# Side-chain swaps in a minibinder against an aminoglycoside nucleotidyltransferase

The target was an aminoglycoside nucleotidyltransferase from Cohaesibacter.

Target sequence: MQISDVIGLLHLIERHDITLWIDGGWGIDALLKRQTRPHGDLDIVVETRTLPRLIALLSEEGFQRLETPDSRDWNFVMGDIMGRRVDFHVITLDDRGNGLYGPVSGGQAYPASALEGKGQIGNHPVHCISAAYQVASHDAGYPLRPQDYQDMQALCTAFALPLPDRFLPPQA

Starting binder sequence: QRDDDDDDEEDFRIVRRVFRRLFRRNPNRLDRLSEEEFMEEAKEYFKENGLEGVFEKTMELQRR

All structures, and all judgments of whether a swap strengthened, weakened or maintained binding, came from computation rather than measurement.

Round 1. The binder swap N26D left predicted binding about the same. In the first helix, N26 had made a backbone-to-backbone hydrogen bond with target G107, whereas D26 had no steady partner. Binder P27 also lost its packing against target A109 and P111, which suggested that these contacts contributed little. The starting design remained the parent, the best design so far and the basis for the next round.

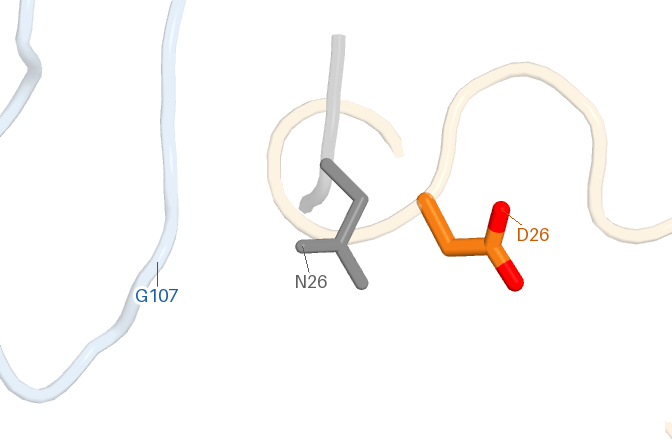
N26D beside target G107, with the old side chain in gray, the new one in orange and the target in blue. Each close-up shows one of several predicted models, with close polar atoms joined by dashes; the discussion ignores those that don't recur across predictions.

Round 2. With L30M, the design ranked level with the parent. Neither leucine nor methionine made lasting contact with the target from this binder loop, which probably explained the tolerance. The swap was not kept.

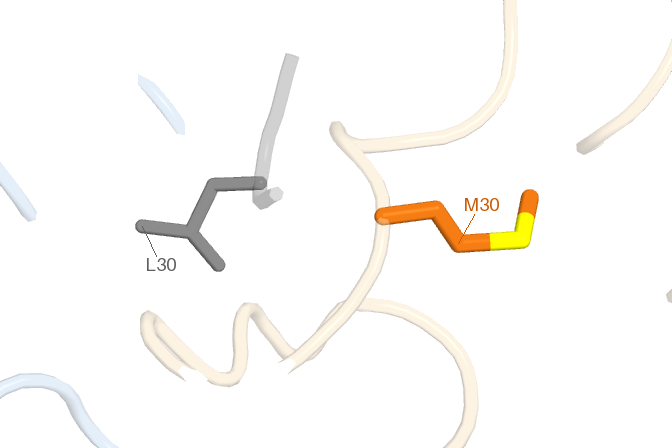
L30M, with the old binder laid onto the new pose and no target residue near enough to draw.

Round 3. F19Q and M39F together were predicted to bind far more weakly. Binder F19 had packed against target Y142 and P143, but glutamine reached only Y142. In the second helix, binder M39 had just grazed target G141, and phenylalanine made no steady contact. Binder R16 also lost its hydrogen bond to the target P143 backbone. Replacing an aromatic ring with a polar amide plausibly weakened the fit against the tyrosine and proline rings, although neither swap was tested alone. Both were dropped.

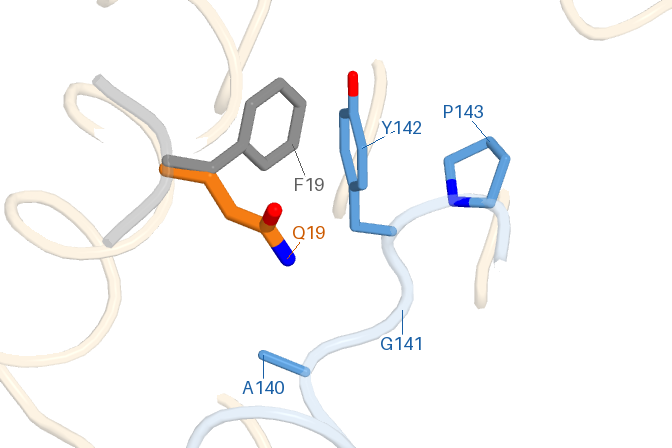
F19Q with target A140, G141, Y142 and P143.

Round 4. The pair R13M and F23D ranked far lower and was discarded. Binder R13 had lain near the like charge of target R85, while binder F23 had covered Y133, A136, S137 and A140 on a target helix. The variant could not be placed reliably on the target, so its contacts were unknown. A short carboxylate may have been costly on that largely nonpolar patch, but R13M could also have contributed.

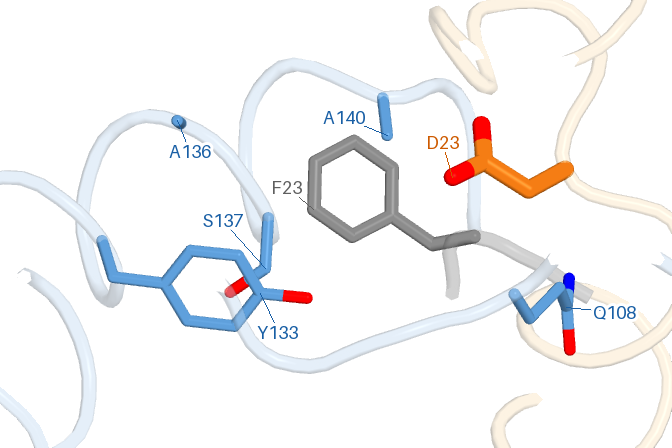
F23D with target Q108, Y133, A136, S137 and A140.

Round 5. Predicted binding was much weaker after F19G and L51M, and the parent stood. Binder F19 had rested on target Y142 and P143, and L51, in the binder's third helix, on target P69 and D70. No dependable model of the new complex emerged. Glycine removes the ring and tends to destabilize helices. As in round 3, the result pointed to a need for F19, though a second swap again clouded the inference.

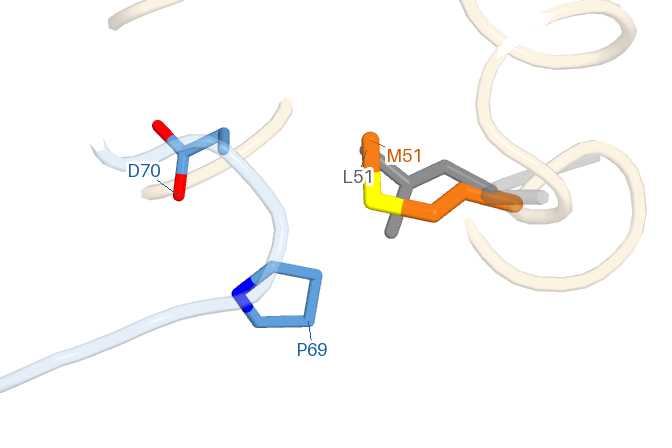
L51M with target P69 and D70.

Round 6. Combining E35D and Y45H in the second helix gave a design predicted to bind far worse. Binder E35 had packed against target G141 and formed a salt bridge with target R166, while binder Y45 had hydrogen-bonded to target R72. The shorter replacements might have failed to reach these partners, but the new pose was too uncertain to tell. Neither was retained.

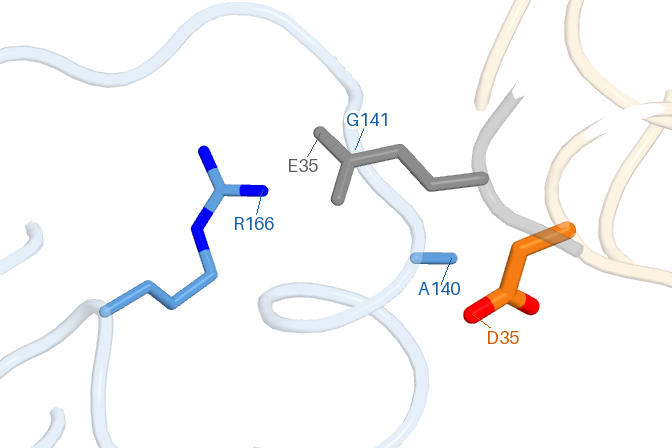
E35D with target A140, G141 and R166.

Round 7. I14H with E35Q ranked far below the parent and was set aside. Binder I14 had supplied nonpolar packing against target P69 and D70, and binder E35 a negative charge opposite target R166. Histidine is more polar than isoleucine, and glutamine cannot form a salt bridge. Either difference could have mattered, and there was no trustworthy pose to distinguish them.

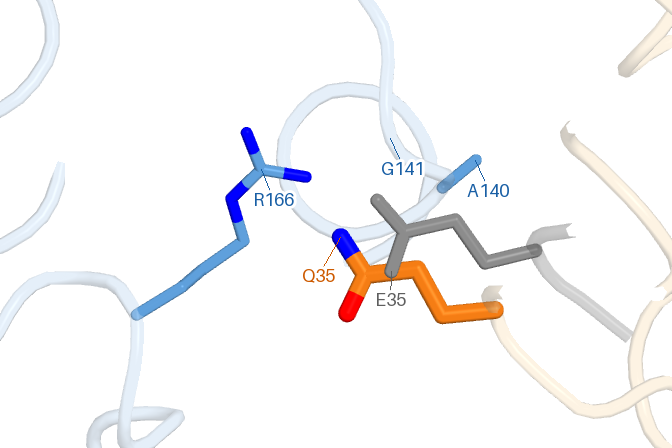
E35Q with target A140, G141 and R166.

Round 8. The design carrying F12M and R24I was predicted to bind more tightly and became the parent. Binder F12 had touched target P143 and R145, and methionine kept only R145. Further along the first helix, R24 had formed a salt bridge with target D23 and hydrogen bonds with target A109 and Y110. Isoleucine gave these up, but preserved packing against target Y101 and Y110 and added packing on A109. A compact hydrophobic side chain may have suited those tyrosines better than a charged one, although the gain could not be assigned to either swap.

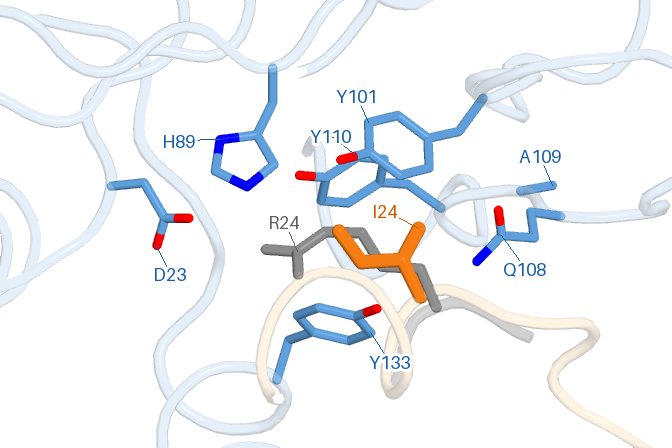
R24I among target residues including D23, Y101, A109 and Y110.

Round 9. L22V and Q62M lowered the ranking and were not carried forward. Binder L22 had only brushed target Q108, and valine made no persistent contact. In the third helix, methionine preserved the packing of binder Q62 against target P143 and L144 but lost its hydrogen bond to the L144 backbone. That loss, or valine's poorer fit to a helix, might have accounted for the decline.

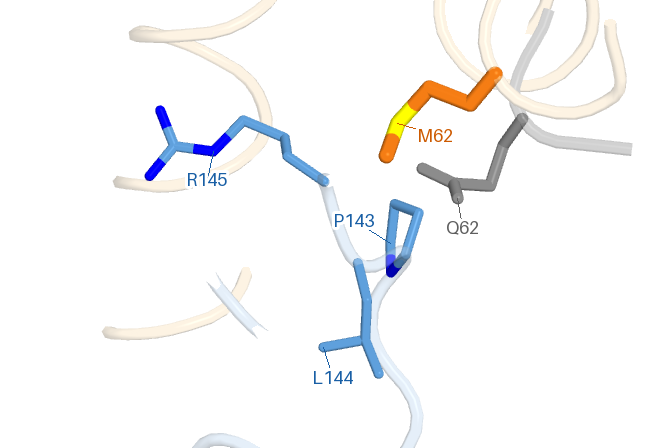
Q62M with target P143, L144 and R145.

Round 10. F23R alone made predicted binding stronger, giving a new parent. Phenylalanine had lain across target Y133, A136, S137 and A140. Arginine instead packed against target S137, H138 and Y142 and hydrogen-bonded to H138, while binder I24 picked up target Y133. The benefit probably came from a side chain long enough both to pack and to deliver a hydrogen bond donor, which the aspartate of round 4 could not have offered.

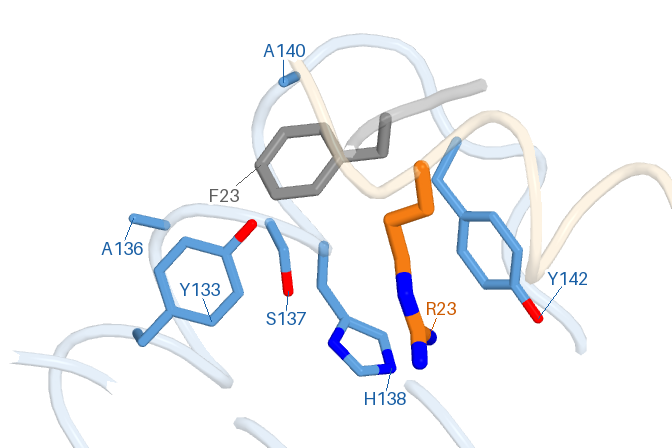
F23R with target Y133, A136, S137, H138, A140 and Y142.

Round 11. R16Q and R23Q produced no appreciable change in predicted binding, so the parent was kept. Binder Q16 still packed against target R145, but lost arginine's salt bridge to target D148 and hydrogen bonds to target Y142 and P143. Relief of the repulsion with R145 may have offset those losses. Binder Q23 retained the hydrogen bond to target H138 and packing on S137 and Y142, suggesting that these mattered more than a positive charge.

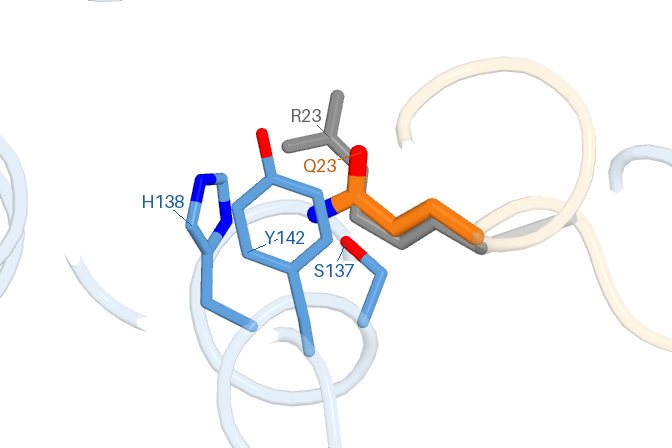
R23Q with target S137, H138 and Y142.

Round 12. With R16D and P27L, the design ranked higher, and both swaps passed into the parent. Binder D16 formed a salt bridge with target R145, turning a like-charge encounter into an attraction. At the end of the first helix, P27 had touched target A109, whereas leucine covered target Y133, A136, S137 and A140, the patch once occupied by binder F23. Charge matching and renewed hydrophobic cover were both plausible causes. The binder also shifted on the target, so neither swap could be credited alone.

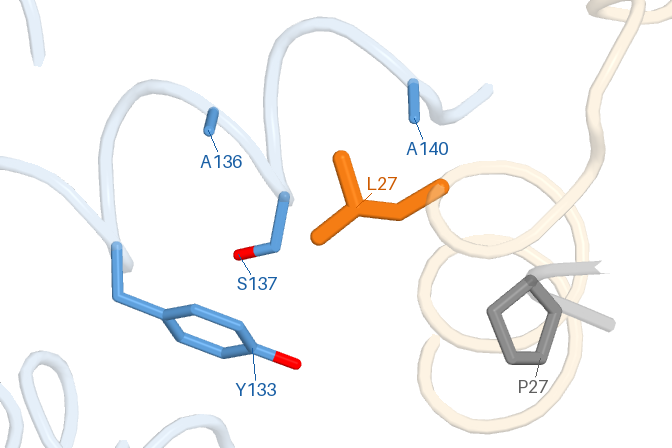
P27L with target Y133, A136, S137 and A140, the old binder laid onto the new pose.

Round 13. The loop swap R32K was predicted to bind about as well as the parent and was not adopted. Binder R32 had leaned on target A140, while lysine found no stable partner. That contact therefore appeared dispensable.

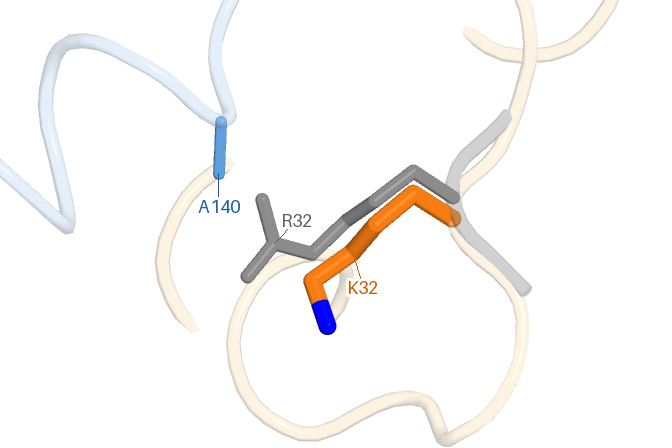
R32K beside target A140.

Round 14. Predicted binding fell sharply with F38V and L51F, and both were rejected. Binder F38 had packed against target G141 and Y142, but valine reached only Y142, and binder E35 and M39 lost their packing on that tyrosine. Binder F51 kept leucine's contact with target P69 and added D70. Shrinking position 38 may have loosened the second helix's hold on the target loop, though extra bulk at 51 could also have hurt.

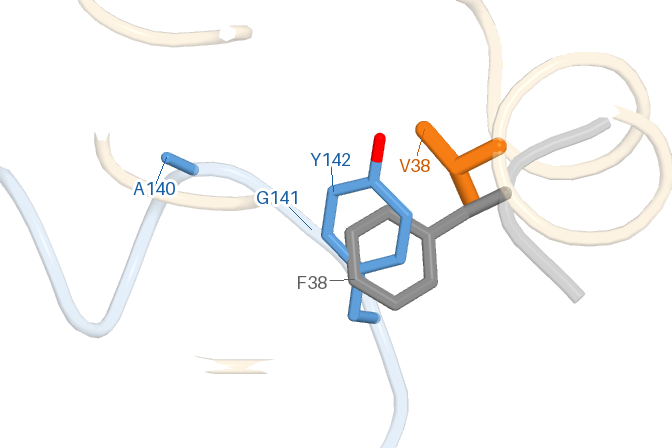
F38V with target A140, G141 and Y142.

Round 15. R32G ranked about even with the parent, which stayed in place. Removing the side chain abolished the contact with target A140. Together with round 13, this suggested that the interface asked little of this binder loop position.

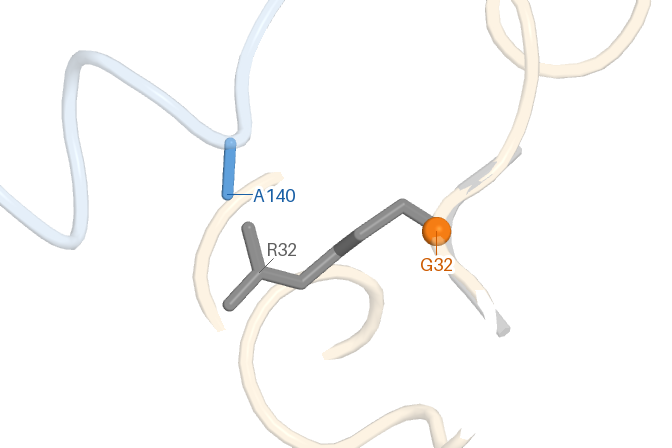
R32G beside target A140.

Round 16. The single swap R17Y was predicted to bind far more weakly and was discarded. From the middle of the first helix, R17 had formed a salt bridge with target D70, hydrogen-bonded to target T68 and packed against target V77 and D87. The tyrosine variant had no reliable placement. A rigid, neutral ring presumably could not replace a flexible, positive side chain in these acidic surroundings.

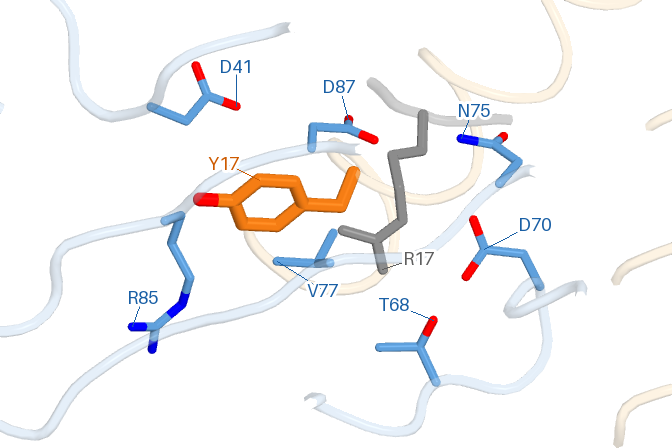
R17Y among target residues including T68, D70, V77 and D87.

Round 17. After R20K, predicted binding was essentially unchanged. Binder R20 had formed a salt bridge with target D43 and a hydrogen bond with target H89. Lysine kept the packing against H89 but paired with target D23 instead. One acidic partner apparently substituted for another, and the parent retained arginine.

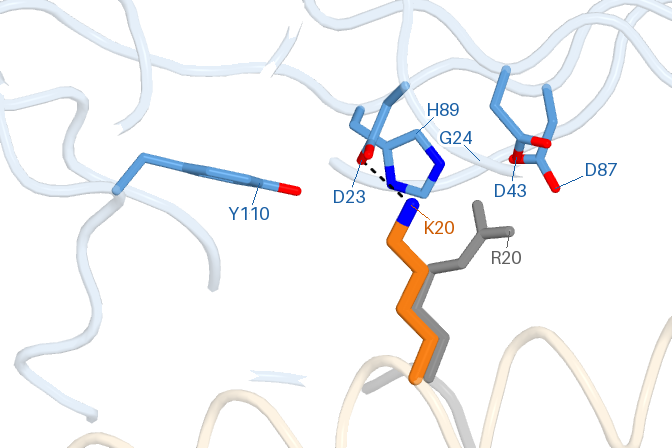
R20K among target residues including D23, D43, D87 and H89.

Round 18. R32K combined with G53E ranked much like the parent, and neither was kept. Lysine again lost the contact with target A140. Binder position 53, in the third helix, had no steady target contact as either glycine or glutamate, which likely explained why the added charge mattered little.

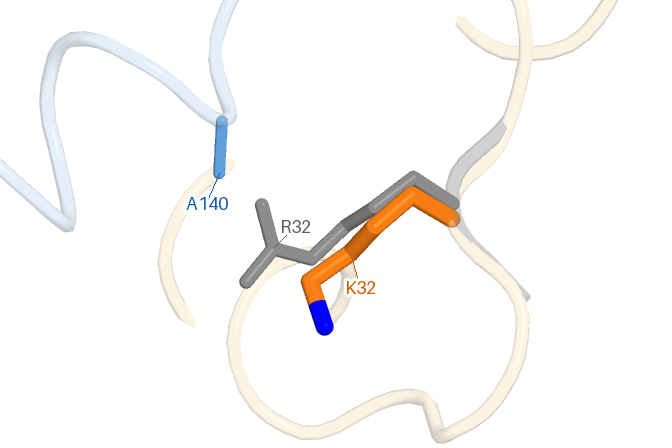
R32K with target A140.

Round 19. R20K and K57R were together predicted to bind about as tightly as the parent, which was retained. Binder K20 again exchanged target D43 for D23 while packing against target H89. At binder position 57, neither lysine nor arginine engaged the target consistently, in keeping with the neutral result.

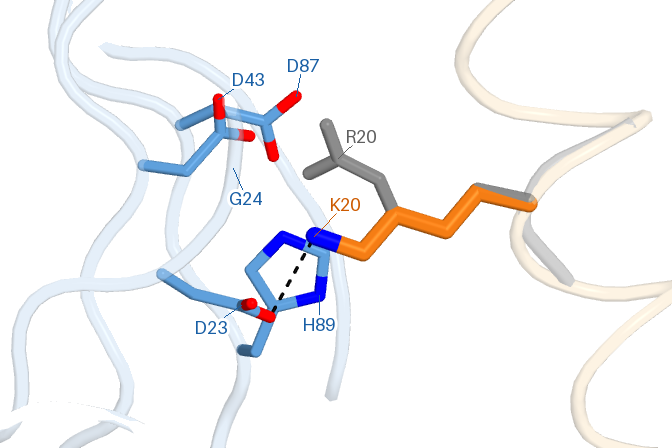
R20K with target D23, G24, D43, D87 and H89.

The best design overall came from round 12 and carried F12M, R16D, F23R, R24I and P27L. It ranked far higher than the starting design, and its interface was predicted with confidence.

Final binder sequence: QRDDDDDDEEDMRIVDRVFRRLRIRNLNRLDRLSEEEFMEEAKEYFKENGLEGVFEKTMELQRR

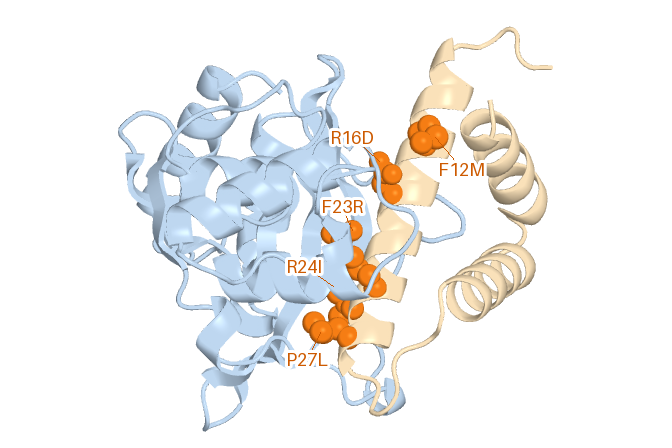
The final complex, with the target in pale blue, the binder in pale orange and side chains that differ from the start as orange spheres.

The predictions favored a binder whose first helix matched the target's local charges. Binder R17 and R21 paired with target D70, and binder R20 with target D43, while binder E10 and D16 met target R85 and R145, respectively. The evidence was most direct for arginine at 17, and position 20 accepted either arginine or lysine.

On the target helix, the predictions favored a long hydrogen bond donor at binder position 23 to reach target H138, with a hydrophobic leucine at binder position 27 covering target Y133, A136, S137 and A140. Binder F19 and F38, supported by E35 and M39, held the target loop from G141 to P143. Binder M12 and I24 arrived with a gain but had no steady target contacts in the final pose, leaving their eventual role unexplained.

The clearest swap to avoid was tyrosine at binder position 17. Designs also ranked far lower when they lost the ring at 19 or 38, placed aspartate at 23, or shortened or neutralized E35, although all of these results came from paired swaps. The swaps tried at binder positions 26, 30, 32, 53 and 57 made little difference to predicted binding.